The target is a DZIP3-like HEPN domain-containing protein from Mytilus.

Target sequence: MEEEPSTSCGKKRSFPKELLDKMDDTDAKLPRIAATPAVLNDNQKRYLVVGICLQSVISPALRKYVVPILTSLYEELTLREKIDTPTFSTHYQPTYTFLNYENINNNKATYGYQKAKYDYTVKSVVDLSKLFLQIHMTHYTGFDETCDLSALLGLIINIVGKFPTTVISYAKNVRGVRNEWAHSDFTKWDAVKYSDSFKLMTDLVKNLCLSSTEESQTLLEIEKWEINGTSSLNDTNEICRLLHVLVKSVKHIANESETEIKESHVISSFFAEVVGYSGKSTHTIK

Starting minibinder: MADRIKKLMERMKFLIKEIDDVEERLKEIMERDVVTDEEVKKLVEMFIKIMKQFKKVFKFFRDDDDDDDDDFEDIFKFFKEFKKDK

Predicted complex (target, then binder):
Amino acid sequence: MEEEPSTSCGKKRSFPKELLDKMDDTDAKLPRIAATPAVLNDNQKRYLVVGICLQSVISPALRKYVVPILTSLYEELTLREKIDTPTFSTHYQPTYTFLNYENINNNKATYGYQKAKYDYTVKSVVDLSKLFLQIHMTHYTGFDETCDLSALLGLIINIVGKFPTTVISYAKNVRGVRNEWAHSDFTKWDAVKYSDSFKLMTDLVKNLCLSSTEESQTLLEIEKWEINGTSSLNDTNEICRLLHVLVKSVKHIANESETEIKESHVISSFFAEVVGYSGKSTHTIK
Amino acid sequence: MADRIKKLMERMKFLIKEIDDVEERLKEIMERDVVTDEEVKKLVEMFIKIMKQFKKVFKFFRDDDDDDDDDFEDIFKFFKEFKKDK
């Protein structure tokens, strides 16, 4: 470890050089980051501020909007469709949407007839929500921070007939912002991209039918991040606080992804056994 | 088959440890009165590198939300990728 001259505090702790080197072994080079006297260039600041706003402001607002609607839907389906107590030969499956029962109760199958063996019991609002999403979005155990922005936006977009068309359209736009953010190409986060992204977040929130107080507070928070966020990132203490928020979110996602990889190992072993035993390939499924 | 998944599991475990180390360093720095610009720059660089590596792992197991409709396709893509590595 090379110690930089840290004359002001004498701290011995710095990132291990081995860690930085290991992270570079398998990658193409990161997008060019401008070397400046400031700690972060403007694009990096915009990237971080957009990420913070998505995680700290948009996700909670969407959770407040979506969860009551899902709760009401679960109560309706429990009463009318008995989704919490299905019979062996029946389960809820609406005509106009395909529900992904693979996402609950550890259901796993390679062929359609194996789906007759699934546990179709929808035990909670959380289980119900997972039926509307792709499997990689369903690692949450409740409607807390583990149910991230991608899942919340997916619920708005995928649940037919429960969300106004305008809300769905704005949710798709913010999903575009989130997807671009996840690509980690800092060079794309110029002033125009930044301003456009904040407009899309604002437009979504204006259409969530939150209480007047909740909407006003959320819009004020969005505005404060847009106007003040990049200048607050000139302060090293504030950079650390905001970076910590993002690191905690990524840590949570990483732990869920590790669980998914372990479960995929089990599925892969089962599928290889079935393919080898039957002589049929996975190509027939496509 | 199993070797590719095992390597990926090891890489994910390594990334989780790296994220834990960054969080612990951030907590320590946030308790201090004085933080050097160089320390913060290195933390940001570490975060960037972790995100890039994490994106590569995510691509293998999670597509971007661009392709958002078919759980069956996601499972099939995973098995397809897994089998190609034999």
């Amino acid at each position: 470890m090379e110690e930089e001259p840290s004359t002001s505090c004498g701290k011995k702790r710095s990132f291990p050089k081995e860690l930085l080197d290991k992270m570079d072994d398998t990658d193409a080079k990161l997008p060019r980051i401008a070397a400046t006297p400031a700690v972060l260039n403007d694009n990096q600041k915009r990237y971080l501020v957009v990420g913070i706003c998505l995680q700290s402001v948009i996700s909670p607002a969407l959770r407040k909007y979506v969860v009551p609607i899902l709760t009401s839907l679960y109560e309706e389906l429990t009463l009318r469709e008995k989704i919490d107590t299905p019979t062996f030969s029946t389960h809820y499956q609406p005509t106009y949407t395909f529900l992904n029962y693979e996402n609950i109760n550890n259901n796993k199958a390679t062929y359609g007839y194996q789906k007759a063996k699934y546990d179709y019991t929808v035990k909670s609002v959380v289980d119900l929500s997972k039926l509307f999403l792709q499997i990689h979005m369903t690692h949450y155990t409740g409607f807390d921070e583990t149910c991230d922005l991608s899942a919340l936006l997916g619920l708005i977009i995928n649940i037919v007939g429960k969300f106004p068309t305008t809300v769905i359209s704005y949710a798709k736009n913010v999903r575009g912002v989130r997807n671009e953010w996840a690509h980690s190409d800092f060079t794309k986060w110029d002033a125009v991209k930044y301003s456009d992204s904040f407009k899309l977040m604002t437009d979504l929130v204006k259409n969530l039918c939150l209480s007047s107080t909740e909407e006003s507070q959320t819009l004020l928070e969005i505005e404060k991040w847009e106007i003040n966020g990049t200048s607050s990132l000139n302060d090293t203490n504030e950079i650390c606080r905001l970076l910590h928020v993002l690191v905690k979110s990524v840590k949570h996602i990483a732990n869920e992804s590790e669980t998914e990889i372990k479960e995929s190992h089990v599925i892969s072993s089962f599928f290889a056994e079935v393919v080898g035993y039957s002589g049929k390939s996975t190509h027939t499924i496509k | 088959m199993a070797d590719r998944i095992k390597k990926l599991m090891e890489r994910m475990k390594f990334l989780i440890k790296e994220i834990d180390d960054v969080e612990e360093r951030l907590k320590e720095i946030m308790e201090r009165d004085v933080v050097t610009d160089e320390e913060v720059k290195k933390l940001v660089e570490m975060f960037i590198k972790i995100m890039k590596q994490f994106k590569k792992v995510f691509k293998f197991f999670r597509d971007d939300d661009d392709d958002d409709d078919d759980d069956f396709e996601d499972i099939f893509k995973f098995f397809k990728e897994f089998k190609k590595d034999k």

Every structure here, and every gain, loss or tie in binding, is computed rather than measured.

The predicted outcome of the first trial, F58->G in the binder, is no real change in binding. Neither the phenylalanine nor the glycine on helix 2 holds a steady target contact, so although the pose shifts, there seems to be little to lose. The starting design remains the parent sequence.

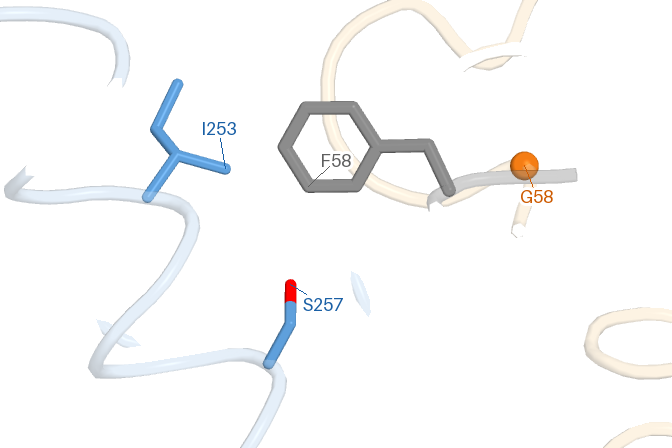
F58->G near target I253 and S257, with the old side chain gray, the new one orange and target residues blue. In every panel, a dashed line is a polar contact in that particular model; the description keeps to bonds found in a majority of the models.

Modeling suggests that, upon I19->W, the binder loses a great deal of affinity. On helix 1, I19 rests against target V250 and K251, while the tryptophan variant cannot be placed reliably at all. The bulky ring probably doesn't fit between the facing helices. I19 stays.

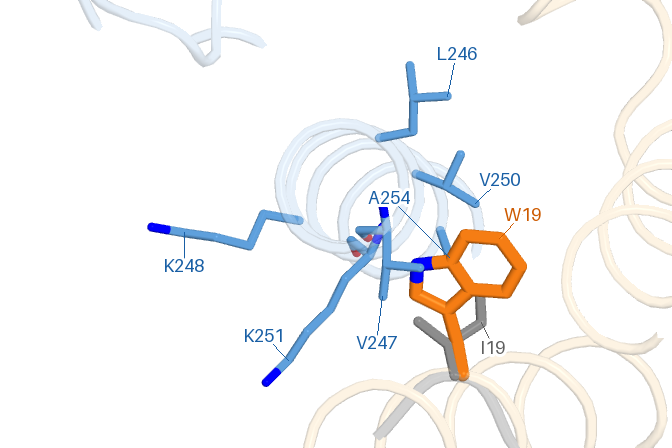
I19->W laid onto the earlier pose, near target V247, V250, K251 and A254.

Here's my read of the prediction for E81->R: probably a gain in affinity. This reverses a charge on helix 3 and shifts the pose, but neither residue steadily touches the target, so the contacts don't explain the gain. R81 joins the parent sequence.

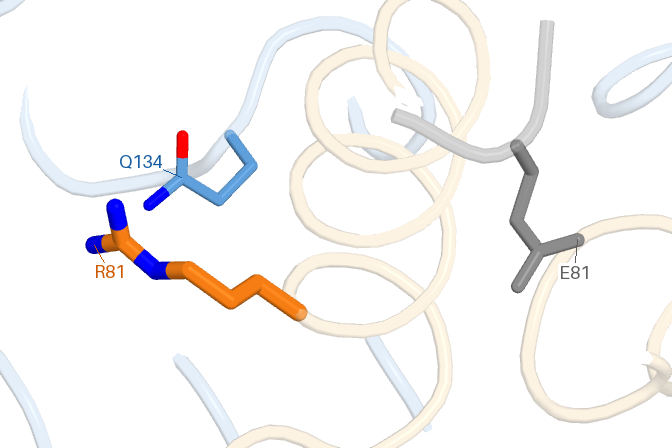
E81->R near target Q134, with the old binder laid onto the new pose.

In the presence of E23->D + L26->A + F82->W, modeled binding appears unaffected. The shorter D23 keeps the hydrogen bond to target H244 but loses the salt bridge to K251. A26 reaches only target C240, where leucine also covered L243, H244 and V247, and position 82 stays off the interface. New contacts in the shifted pose, such as binder I29 with target C240, may compensate. None of these edits is kept.

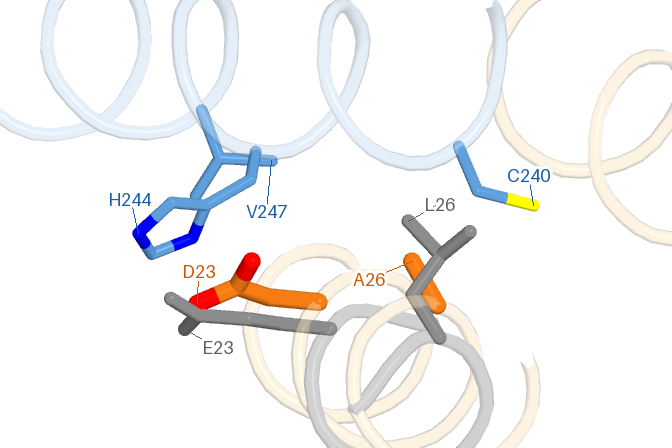
E23->D + L26->A near target C240, H244 and V247, with the old binder laid onto the new pose.

Given V40->A + I48->F + K86->Q, the model would expect essentially unaltered binding. On helix 2, F48 extends isoleucine's contact with target F186 to L40, Q44, Y47 and L48. Meanwhile A40 gives up target V39 and I239, retaining T236, and terminal position 86 has no steady partner. A gain and a loss may be cancelling. The parent sequence stands.

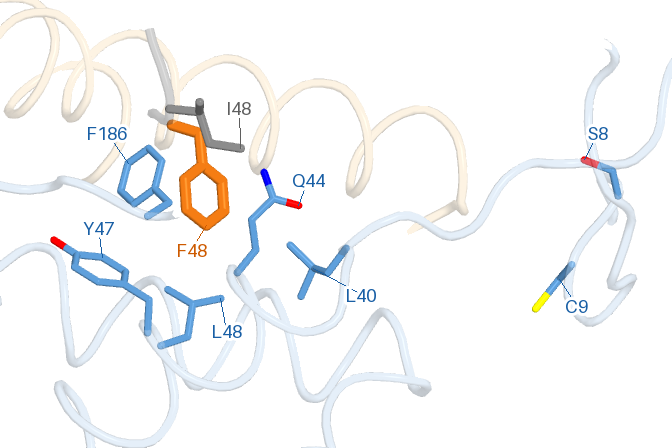
I48->F among target L40, Q44, Y47, L48 and F186.

Note re E23->Q + F82->Y: predicted to weaken affinity. Glutamine replaces the salt bridge to target K251 with a neutral hydrogen bond and lets go of H244, while Y82 picks up target F271. Since the earlier aspartate variant held up, negative charge at 23 may matter even without a direct bridge, though neither edit was made alone. Both edits here are dropped.

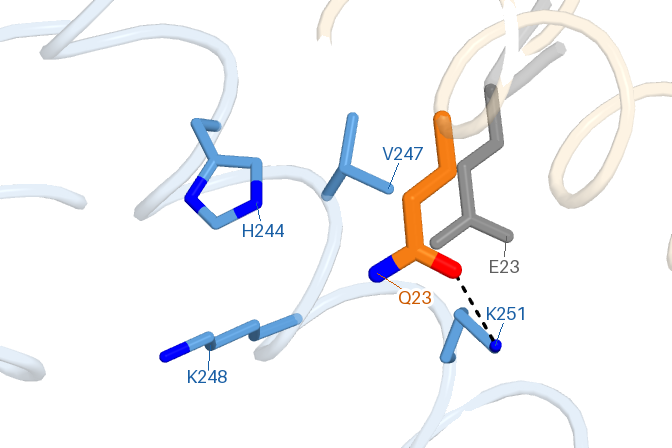
E23->Q beside target H244, V247, K248 and K251.

The computed outcome of L8->I + F54->V is a large loss of binding. I8 meets target I261 just as leucine did. But where the F54 ring lay against target A254, valine only grazes V250. I suspect a gap in the hydrophobic middle of the interface, although the isoleucine could contribute too. The parent sequence is unchanged.

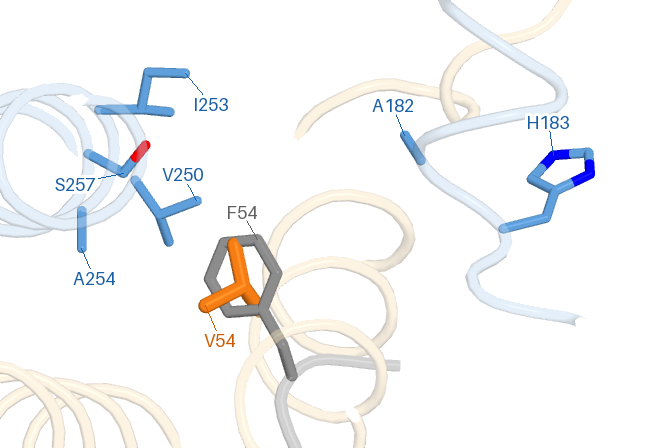
F54->V near target V250, I253 and A254.

Modeling suggests that, upon I48->F + M51->K, the binder gains affinity. F48 again spreads across target Q44, Y47, L48 and F186. M51 simply touched target A182 and V250, whereas lysine keeps V250 and hydrogen bonds to Y47 and the backbone of W181, A182 and S184. That site plausibly suits a greasy stem ending in an amine that can donate to carbonyls. The credit can't be divided, and both edits carry forward.

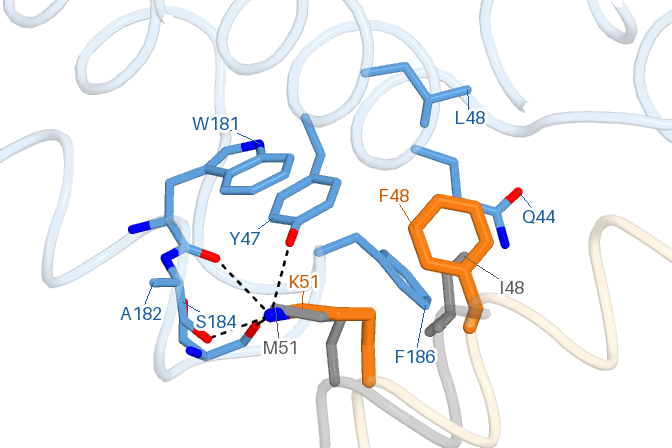
I48->F + M51->K amid target Y47, L48, W181, A182, S184 and F186.

My read of the modeling on K41->I + D85->S + K86->H: probably a steep loss in affinity. On helix 2, K41 hydrogen bonds to the backbone of target P37 and touches A38, while 85 and 86 have no steady partners. The variant yields no trustworthy binding geometry. Isoleucine's side chain cannot make that bond, which may be the cause, but the tail edits aren't ruled out. All are discarded.

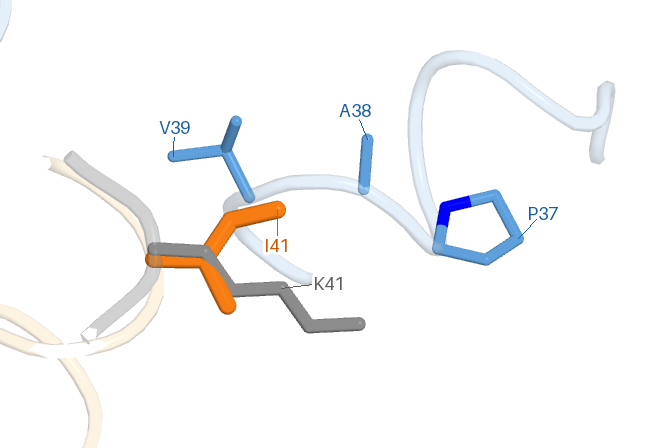
K41->I laid onto the earlier pose, beside target P37, A38 and V39.

With V40->D + K51->M, predicted binding appears sharply diminished. Valine sat against target I239 and C240, a poor setting for a carboxylate, and D40 touches just T236. Methionine keeps a backbone hydrogen bond to target S184 but loses those to Y47, W181 and A182. Either edit could be costly, and the parent sequence keeps V40 and K51.

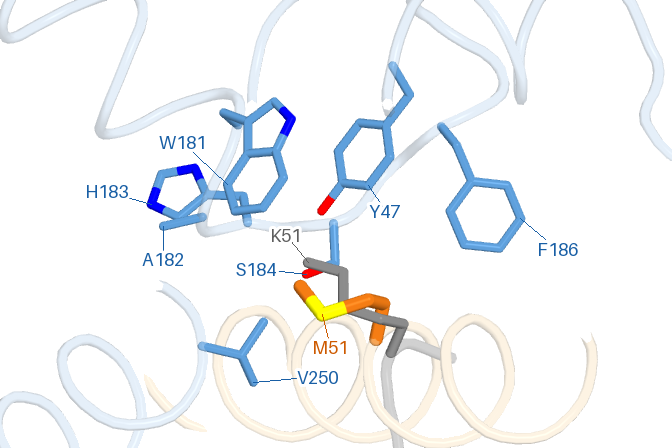
K51->M near target Y47, W181, A182, S184 and V250.

Given K41->R + F79->Y + K83->F, the model would expect about the same binding. Arginine preserves the hydrogen bond to the target P37 backbone, consistent with a long donor being useful there. On helix 3, Y79 keeps target F271 but loses I267, and F83 newly meets F270. These exchanges bring no clear benefit and aren't adopted.

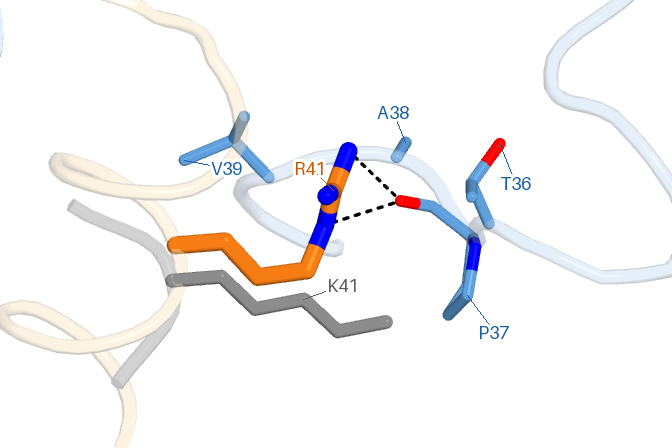
K41->R alongside target T36, P37, A38 and V39.

Note re I19->L + V22->L + F58->Y: improves predicted affinity. L19 stays against target V250 and K251 but leaves V247, which the longer L22 now contacts properly where valine only brushed it. F58 by now touches target H183 and S257, and tyrosine keeps H183. The leucines may fit the target helix more snugly, though no edit is isolated. All three enter the parent sequence.

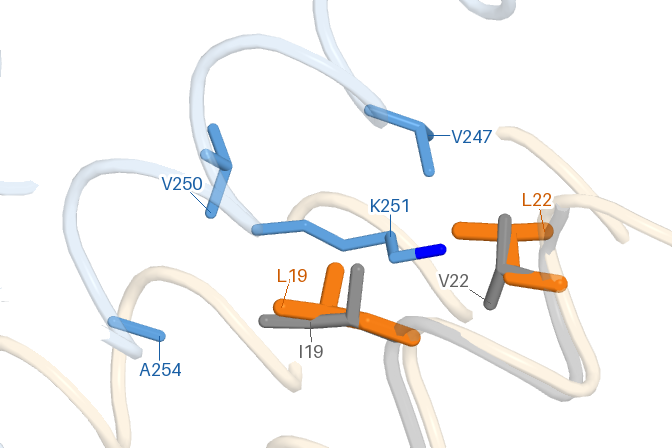
I19->L + V22->L facing target V247, V250, K251 and A254.

The expected outcome of M12->R + I29->Y + V40->M is a major loss of binding. R12 gains a salt bridge to target E258 and hydrogen bonds to S257 and the A254 backbone, but loses methionine's contact with I261. Y29 scarcely reaches target C240, which isoleucine sat against, and M40 keeps valine's partners. The new polar bonds may not repay the lost nonpolar fit. Nothing carries forward.

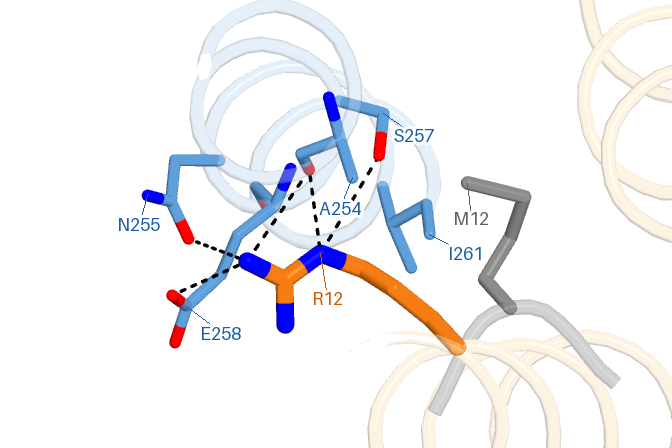
M12->R near target A254, S257, E258 and I261.

Modeling suggests that, upon F61->Y, the binder retains its affinity. Either ring at this helix 2 position lies against target E260, I261 and S264, and the added hydroxyl finds no hydrogen bond with the target. The parent sequence keeps F61.

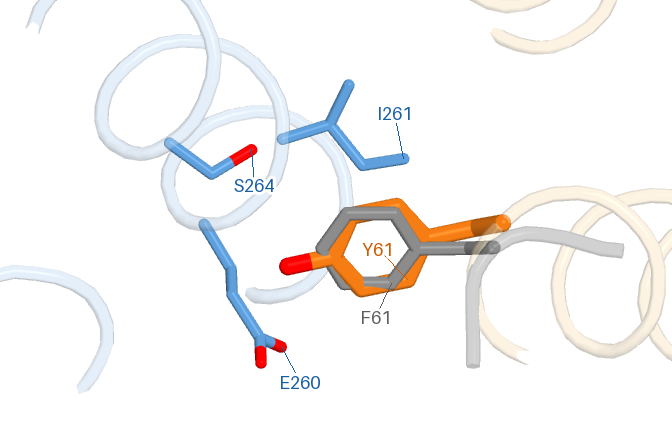
F61->Y next to target E260, I261 and S264.

Here's my read of the model on F82->Y: probably no real difference. Neither ring steadily contacts the target. This points toward E23->Q as the cause of the earlier paired loss, although the parent sequence has changed since then. F82 stays.

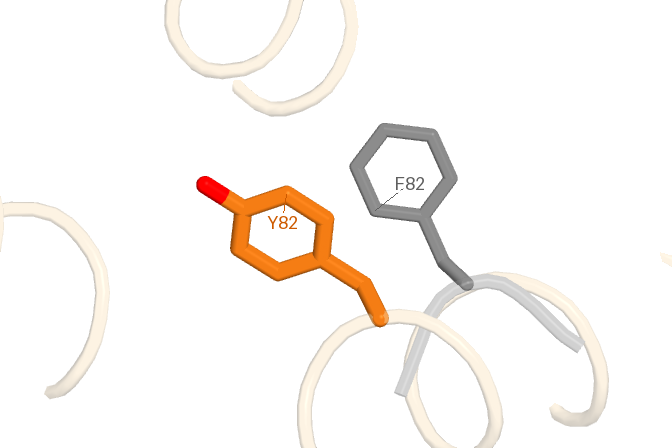
F82->Y, with no target residue close enough to be drawn.

In the presence of L26->K, computed binding appears greatly diminished. Lysine still touches target C240 and H244 but loses L243 and V247, and in the shifted pose binder L22, E23 and K27 lose contacts too. Alanine was tolerated here alongside other edits, so the likelier problem is a charge in a largely nonpolar patch. L26 stays.

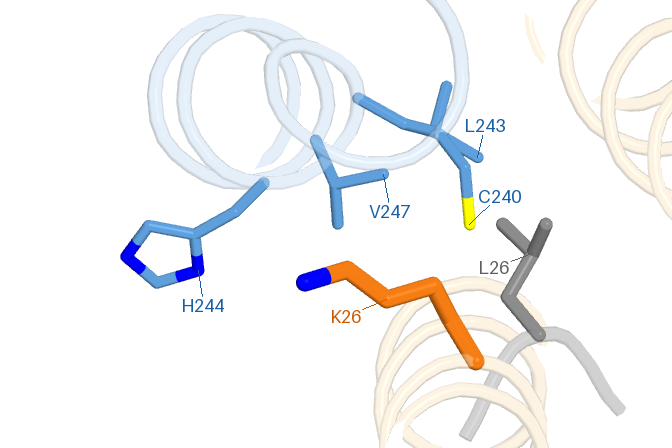
L26->K facing target C240, L243, H244 and V247.

The best design overall carries I19->L + V22->L + I48->F + M51->K + F58->Y + E81->R. It is predicted to bind far better than the start, with a confidently modeled interface.

Final sequence: MADRIKKLMERMKFLIKELDDLEERLKEIMERDVVTDEEVKKLVEMFFKIKKQFKKVYKFFRDDDDDDDDDFEDIFKFFKRFKKDK

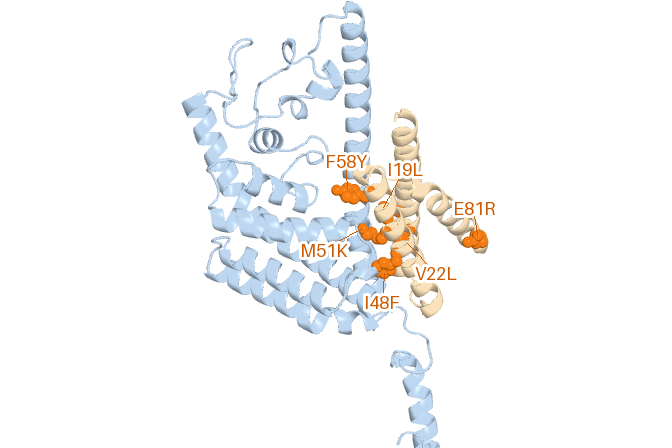
The final complex, with the target pale blue, the binder pale orange and side chains that differ from the start as orange spheres.

For this target, the predictions favor a continuous hydrophobic face along the helical stretch from T236 to H265. Binder helix 1 supplies L8, M12, I16, L19, L22 and L26, and helix 2 adds V40 and the rings of F47, F54 and F61. Medium aliphatic side chains suit 19 and 22, while 54 seems to need its bulk.

Beside that face, the predictions favor an aromatic at binder 48 against target Y47, L48 and F186, paired with lysine at 51 to bond with Y47 and the backbone around A182. Acidic residues at binder 20 and 23 complement target K251, and lysine or arginine looks suitable at 41.

The clearest things to avoid are tryptophan at binder 19 and lysine at 26. Charges at 12 or 40, a small residue at 54, glutamine at 23 and isoleucine at 41 are also suspect, though each was tried only in combination. Helix 3 offers little steady contact in the final model, yet R81 is favored there for reasons the contacts don't reveal.